Nanobody variants against an abasic site processing protein

The target, an abasic site processing protein from Alphaproteobacteria: MCNLYSFGSPGRVMDAANKALGGEVKLGAQAGNLAEDYVGADSDGPVIRAAGDGYEIDVLRWGFPPTSPKDKDGKWEPPITNIRNLKSRWWTDVNREYLYEARYRCLVPFSAFAEPVSGKGRENAWFETTKAQGFFAGIWRPWEGDTRLVPVEGKARRQRAQAALELYAFLTTEPNGIVKPIHPKAMPVILTDPADLRDWMSGGEESLRLQRPLGEKGIMLSSA

The starting nanobody: QVQLVETGGGLVQPGGSLRLSCTASGFTFSNSAMNWVRQAPGKGLEWLSGISPSGRSKYYADSVKGRFTISRDNAKNTLYLQMNSLQPDDTAVYFCAKRKDDSSYVYFDVEGFAYWGQGTQVTVSS

Here is the predicted structure of the unmutated complex.
């Protein structure tokens, strides 16, 4: 399960997005405040979504709502960062509009992504695309409630408080031959071809065929 | 210096409509979620509506949902509240407000808002 990835500087993200999408991608309202950083589960990350006839980079919160805020023992459930089983009722019914409608599709730009090394505790291996700028196949939604950790005035740590957020998550799939030896359970769906990017962004059931691993020649293990 | 200035209040008959404006200066308006709040005579502050920095996401208290519409024009640094089907219980001073920090999150708790306009009076009476 991918719970950590990186993106480059805001300027480099914009350049890569413009090049990959074949049109003008504009800075959204919050994108000018981005720094080069890692994006962890339940933190803010940049995404690209439709804006008029073009695209915008905006900052959304990584993690869809879990099926229940707490488990049977009363422990908080983590947000859903990765989407694997598109046949579950959580995606075919509850979140159907966000999965199928074009207006809720997004692309998640990344420089590298991390997967846990099987049998190595908390150790991560890092992967990147070999040539083209990569994008995860994402969805987004508006959300409101009091079960998410958010900044609160006068508090050093995030607190659960009533707020409205814009959330994103992205598809995962079976790992390819580069990822599988290190992390056999999953890898993100990665799009690099402009036609695939546009197909994902147009929505609908047919685009779900893109839930497949990127070919092995498109992925490499990052050097240290 | 952050300034928020509301206009558009007034006297209106029940069932009538008003459009409030809030002109902002002293900060990058398009980076901030914005809110409308009201205070009825003898009552506390009531959060009514919030809008994301881009204007893409809009949120409403149950008391106004379906009757009020929040919007923004980032090119004009202006926040709007279209109020339809006004009733005597809507009589209040209406404020635009924001948190101190810039954020895409919309918070519903008025205690967290640091910057307020002077308010504009809306009176719904026959």
């Amino acid at each position: 399960m991918c719970n950590l990835y990186s993106f480059g500087s805001p300027g480099r993200v914009m350049d890569a997005a413009n090049k990959a999408l074949g049109g003008e991608v504009k800075l959204g309202a919050q994108a000018g405040n981005l720094a080069e950083d890692y994006v962890g589960a339940d933190s803010d990350g940049p995404v690209i979504r439709a804006a008029g006839d073009g695209y915008e980079i905006d900052v959304l919160r990584w993690g869809f709502p879990p099926t229940s805020p707490k488990d049977k023992d009363g422990k908080w459930e983590p947000p859903i960062t990765n989407i694997r089983n598109l046949k579950s009722r959580w995606w075919t019914d509850v979140n159907r509009e966000y999965l199928y409608e074009a207006r809720y599709r997004c692309l998640v730009p990344f420089s590298a992504f991390a997967e846990p090394v099987s049998g190595k505790g908390r150790e991560n291996a890092w992967f990147e695309t070999t040539k083209a700028q990569g994008f995860f196949a994402g969805i987004w939604r508006p959300w409101e409630g009091d079960t998410r950790l958010v900044p609160v005035e006068g508090k050093a740590r995030r607190q659960r408080a009533q707020a409205a957020l814009e959330l994103y998550a992205f598809l995962t799939t079976e790992p390819n031959g580069i990822v599988k030896p290190i992390h056999p359970k999953a890898m993100p769906v990665i799009l690099t071809d402009p036609a695939d990017l546009r197909d994902w962004m147009s929505g609908g059931e047919e685009s779900l065929r893109l839930q497949r691993p990127l070919g092995e020649k498109g992925i490499m293990l990052s050097s240290a | 210096q952050v300034q928020l200035v509301e206009t558009g209040g007034g006297l209106v008959q029940p069932g009538g409509s008003l459009r409030l404006s809030c002109t902002a200066s002293g900060f990058t308006f398009s980076n901030s979620a914005m809110n409308w709040v009201r205070q009825a005579p003898g009552k506390g502050l009531e959060w009514l509506s919030g809008i994301s920095p881009s204007g893409r996401s809009k949120y409403y208290a149950d008391s106004v949902k379906g009757r009020f519409t929040i919007s923004r024009d980032n090119a004009k640094n202006t926040l709007y509240l279209q109020m339809n089907s006004l009733q005597p219980d809507d009589t209040a001073v209406y404020f635009c407000a924001k948190r101190k920090d810039d954020s895409s999150y919309v918070y519903f708790d008025v205690e967290g808002f640091a910057y307020w306009g002077q308010g504009t009076q809306v009176t719904v009476s026959s």

The site spans the target's strands and neighboring loops. The nanobody's CDR1 loop lies by target Gln30, CDR2 faces strand residues including Arg49, Glu144 and Glu166, and CDR3 runs along Gln162 to Leu165 and the loop bearing Pro151. Numbering is sequential along each chain and follows no antibody scheme. All structures and binding effects described here are predicted by computation rather than measured. Each variant is compared with the reference, the best design so far.

What follows from Y107L in CDR3? The mutation is predicted to be severely damaging. Tyr107 rests against target Val150, Pro151 and Ala163 and hydrogen-bonds to the Pro151 backbone, whereas the leucine variant cannot be placed reliably on the target. Leucine lacks both ring and hydroxyl, so either loss could be responsible.

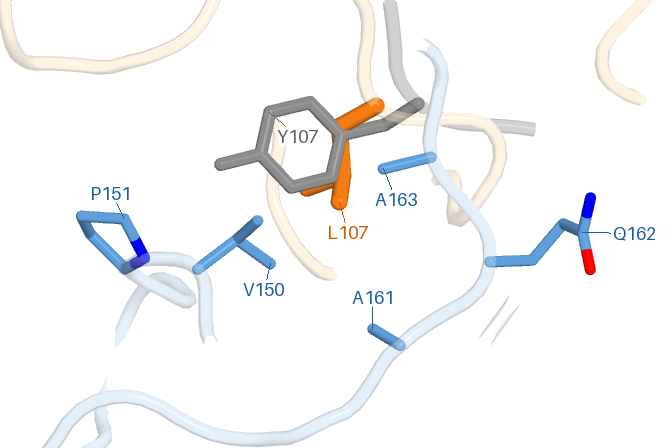
Y107L is shown near target Val150, Pro151 and Ala163, with the old side chain in gray, the new one in orange and target residues in blue. In every panel, a dashed line is a polar contact in that particular model; a bond that most other predictions lack is treated as absent in the text.

How does G112N, also in CDR3, fare? Predicted affinity increases, and this variant becomes the reference. Gly112 has no consistent partner, while asparagine hydrogen-bonds to the backbone of target Glu153. That bond may help, although replacing a flexible glycine could also steady the loop.

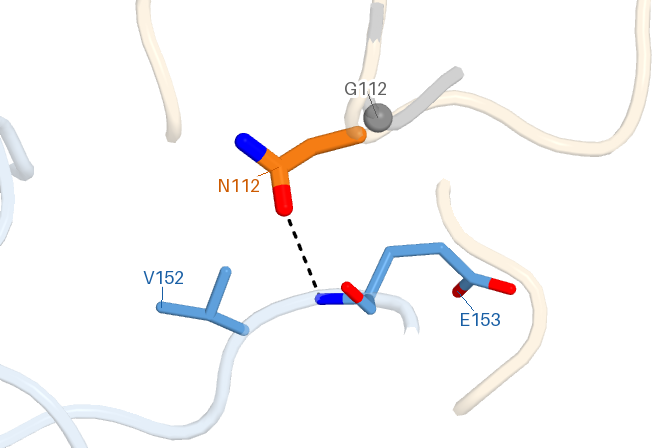
G112N is shown with target Val152 and Glu153.

What does Y105S do in CDR3? It is predicted to destabilize the complex greatly. Tyr105 hydrogen-bonds to target Asp44 and Arg61 while lying against Val150, Pro151 and Leu165. With serine, no dependable binding arrangement emerges. Serine keeps a hydroxyl but is probably too short to cover the nonpolar surface and reach the charged partners.

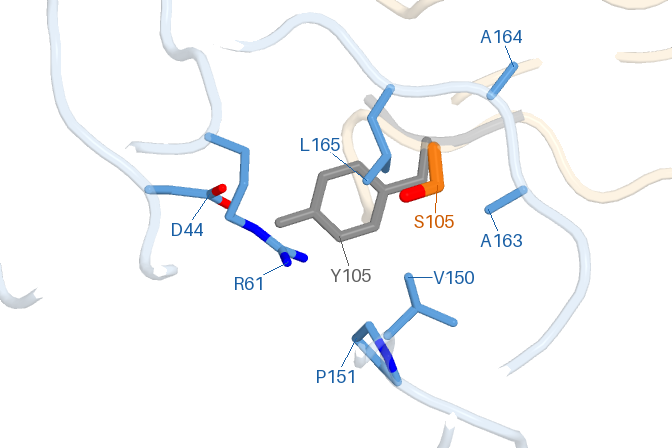
Y105S is shown among target Asp44, Arg61, Val150, Pro151 and Leu165.

How does R56G in CDR2 compare with the reference? It underperforms by a wide margin in silico. The nanobody's Arg56 forms salt bridges with target Glu56 and Asp58, hydrogen-bonds to the Ala50 backbone, and leans on Trp140 and Arg49. Glycine offers no side chain for any of this, and the variant's position on the target is uncertain. These contacts appear to outweigh any repulsion from the similarly charged Arg49.

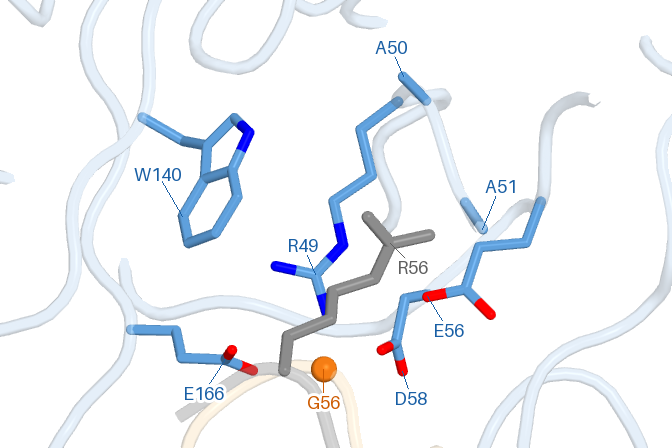
R56G is shown with target Arg49, Ala50, Glu56, Asp58 and Trp140.

What is the effect of K58A, nearby in CDR2? It is predicted to be advantageous and joins G112N in the reference. Neither lysine nor alanine makes lasting contact with the target here, so the contacts do not explain the gain. The hydrogen bond from nanobody Asn112 to target Glu153 even disappears, suggesting that it is dispensable.

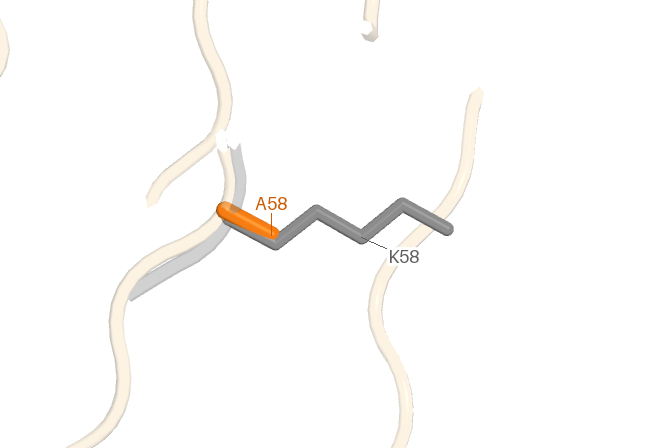
K58A is shown with no target residue close enough to be drawn.

What happens with Y105Q in CDR3? Predicted affinity decreases sharply. No trustworthy model of the complex remains once Tyr105, with its bonds to target Asp44 and Arg61, is replaced. Glutamine is longer than serine and can also hydrogen-bond, so the two results suggest that polarity is not enough. The position seems to need a polar tip on a broad, rigid ring.

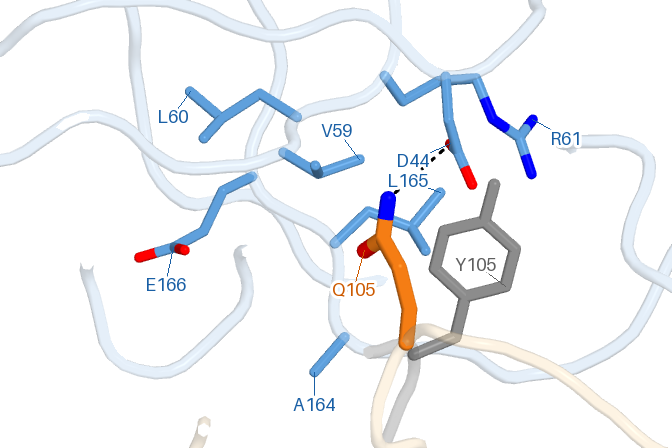
Y105Q is shown with target Asp44, Arg61 and Leu165.

How does the CDR3 mutation Y107F turn out? It is predicted to be highly damaging. Phenylalanine keeps the contacts with target Val150, Pro151 and Ala163 but cannot hydrogen-bond to the Pro151 backbone. Elsewhere, nanobody Asn31 and Asp102 lose hydrogen bonds to target Gln30, and nanobody Asp101 approaches the like-charged target Glu153. Since only the hydroxyl is removed, it plausibly helps hold the wider interface in register.

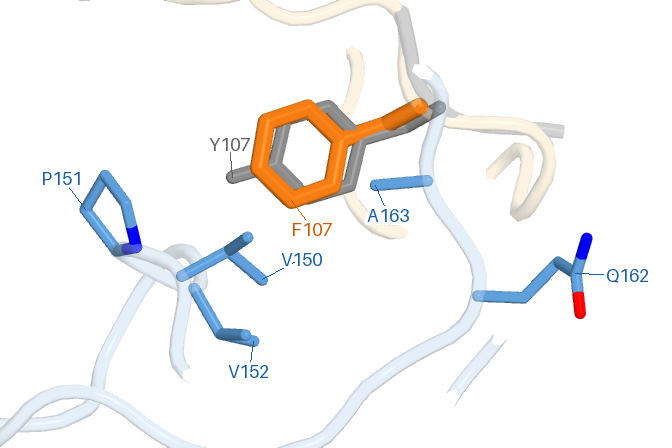
Y107F is shown beside target Val150, Pro151 and Ala163.

What comes of V106L, next door in CDR3? The variant underperforms in silico, though less severely than Y107F. Its backbone still hydrogen-bonds to that of target Ala164, leucine adds contact with the same residue, and nanobody Asn112 regains its bond to target Glu153. However, target Glu166 loses its hydrogen bond from nanobody Ser52 and its close fit with Ser57. The local gain may come at the expense of CDR2.

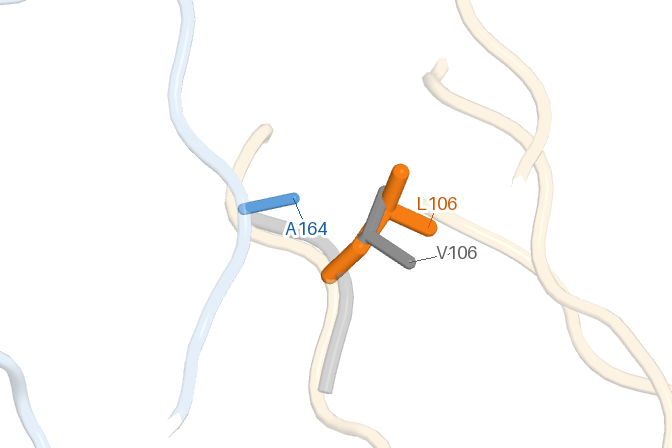
V106L is shown with target Ala164.

What does S57W do in CDR2? It is predicted to destabilize the complex strongly. Ser57 sits against target Glu166 and hydrogen-bonds to it. With tryptophan, the nanobody adopts a different pose, in which the new residue touches target Glu24 and Lys26 and bonds to the Glu24 backbone. The bulky ring probably does not fit where serine sits, and its new contacts do not compensate.

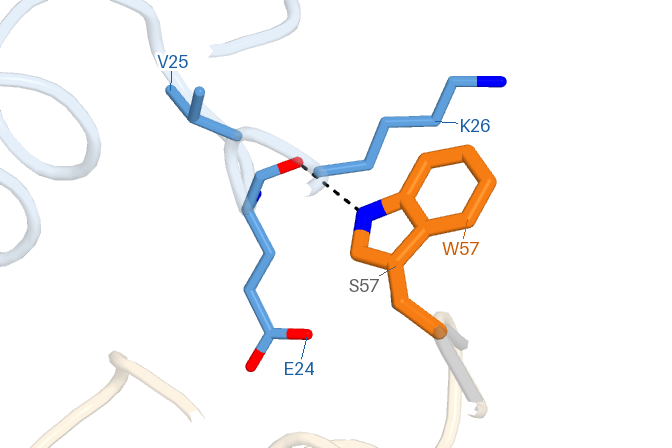
S57W is shown with target Glu24, Val25 and Lys26, the old nanobody laid onto the new pose.

Where does Y59N in CDR2 stand against the reference? Predicted affinity decreases steeply. Tyr59 lies across target Glu144 and Ala164, while the asparagine variant has no well-defined placement. A short polar amide is likely a poor substitute for the broad face of the ring.

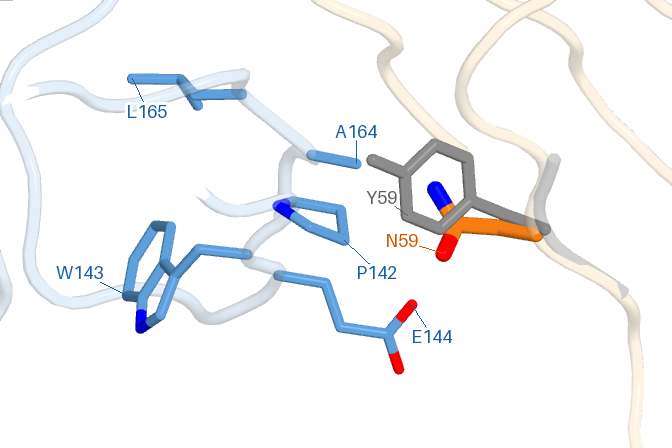
Y59N is shown near target Glu144 and Ala164, the variant laid onto the earlier design's pose.

How does Y59I fare at the same position? It is predicted to be very damaging. Isoleucine still touches target Glu144 and Ala164, but other contacts lapse: nanobody Ser52 with target Glu166, Tyr107 with target Pro151, and Phe108 with target Glu144. Tyrosine's shape may support the seating of both CDR2 and CDR3 in a way that a branched side chain cannot.

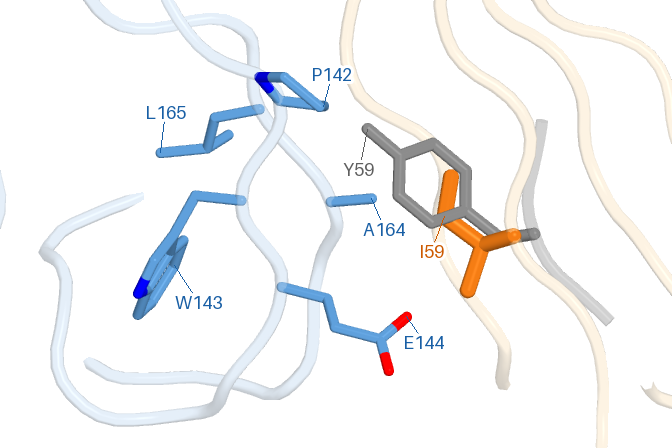
Y59I is shown with target Trp143, Glu144 and Ala164.

What follows from S30F in CDR1? The mutation is predicted to stabilize the complex and is carried forward with G112N and K58A. The nanobody's Ser30 only grazes target Ala29 and Gln30, whereas phenylalanine settles against Gly28. Glycine leaves its backbone accessible to a flat ring, and covering that surface may account for the gain.

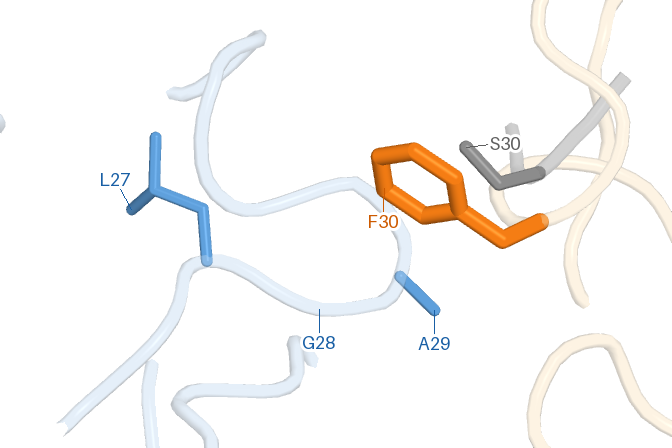
S30F is shown with target Leu27, Gly28 and Ala29.

What is the effect of Y59M in CDR2? This variant greatly underperforms in silico. Methionine preserves contact with target Glu144 and Ala164, yet nanobody Phe108 loses its hold on both, and Tyr107 no longer rests on target Pro151. Together with asparagine and isoleucine, this suggests that neither polarity nor hydrophobicity alone replaces tyrosine here.

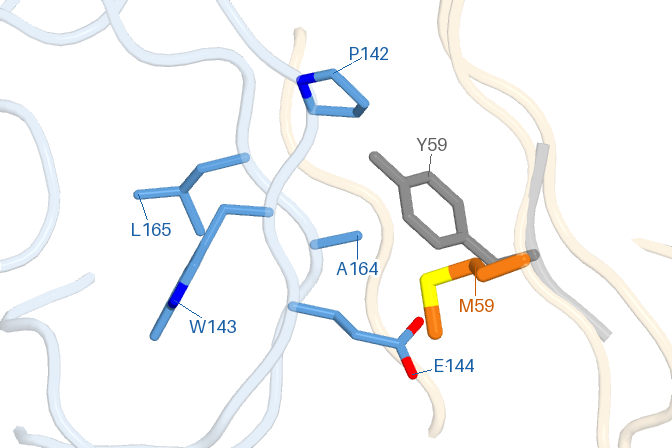
Y59M is shown with target Trp143, Glu144 and Ala164.

How does N31Y in CDR1 turn out? There is a large decrease in predicted affinity. The backbone of residue 31 still bonds to target Gln30, but the bond from the asparagine side chain to the Gln30 backbone is gone. Tyrosine instead lies against target Gln30 and Asn33, and nanobody Asn112 again bonds to target Glu153. The small amide's well-placed bond seems to be worth more than these additions.

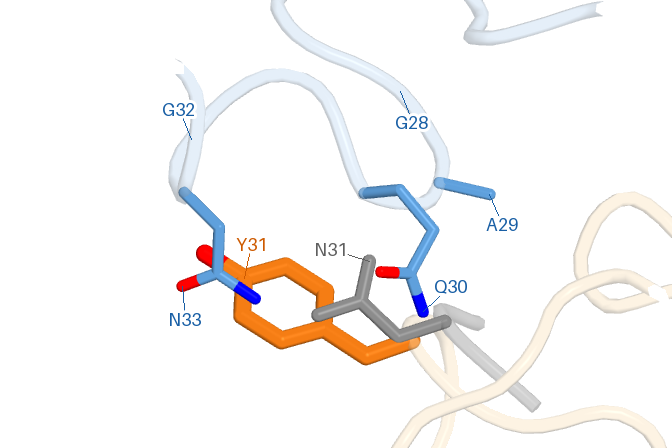
N31Y is shown with target Gln30 and Asn33.

The best design overall combines S30F, K58A and G112N and far outperforms the start in silico, with a confidently modelled interface. Its sequence is: QVQLVETGGGLVQPGGSLRLSCTASGFTFFNSAMNWVRQAPGKGLEWLSGISPSGRSAYYADSVKGRFTISRDNAKNTLYLQMNSLQPDDTAVYFCAKRKDDSSYVYFDVENFAYWGQGTQVTVSS

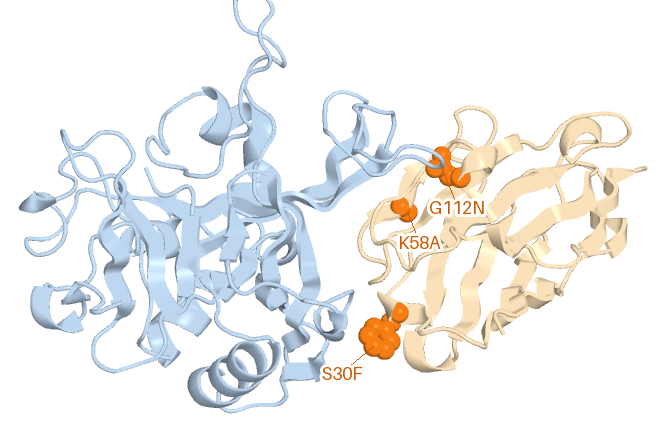
The whole final complex is shown with the target in pale blue, the nanobody in pale orange and the side chains from S30F, K58A and G112N as orange spheres.

Against this target, the predictions favor a nanobody with tyrosines at 59, 105 and 107. Tyr105 and Tyr107 pair nonpolar contact around target Val150 and Pro151 with hydrogen bonds, while Tyr59, alongside Phe108, covers target Glu144 and Ala164. They also favor arginine at 56 for target Glu56 and Asp58, a small serine at 57 for target Glu166, asparagine at 31 for the target's Gln30 backbone, and valine over leucine at 106, where the two backbones pair.

Around this core, phenylalanine at 30, alanine at 58 and asparagine at 112 are predicted to help, though the last two lack a lasting contact to explain why. The predictions argue against replacing the core tyrosines, even with phenylalanine at 107, against removing the arginine, and against adding bulk at 31, 57 or 106, where new contacts come at the cost of existing hydrogen bonds.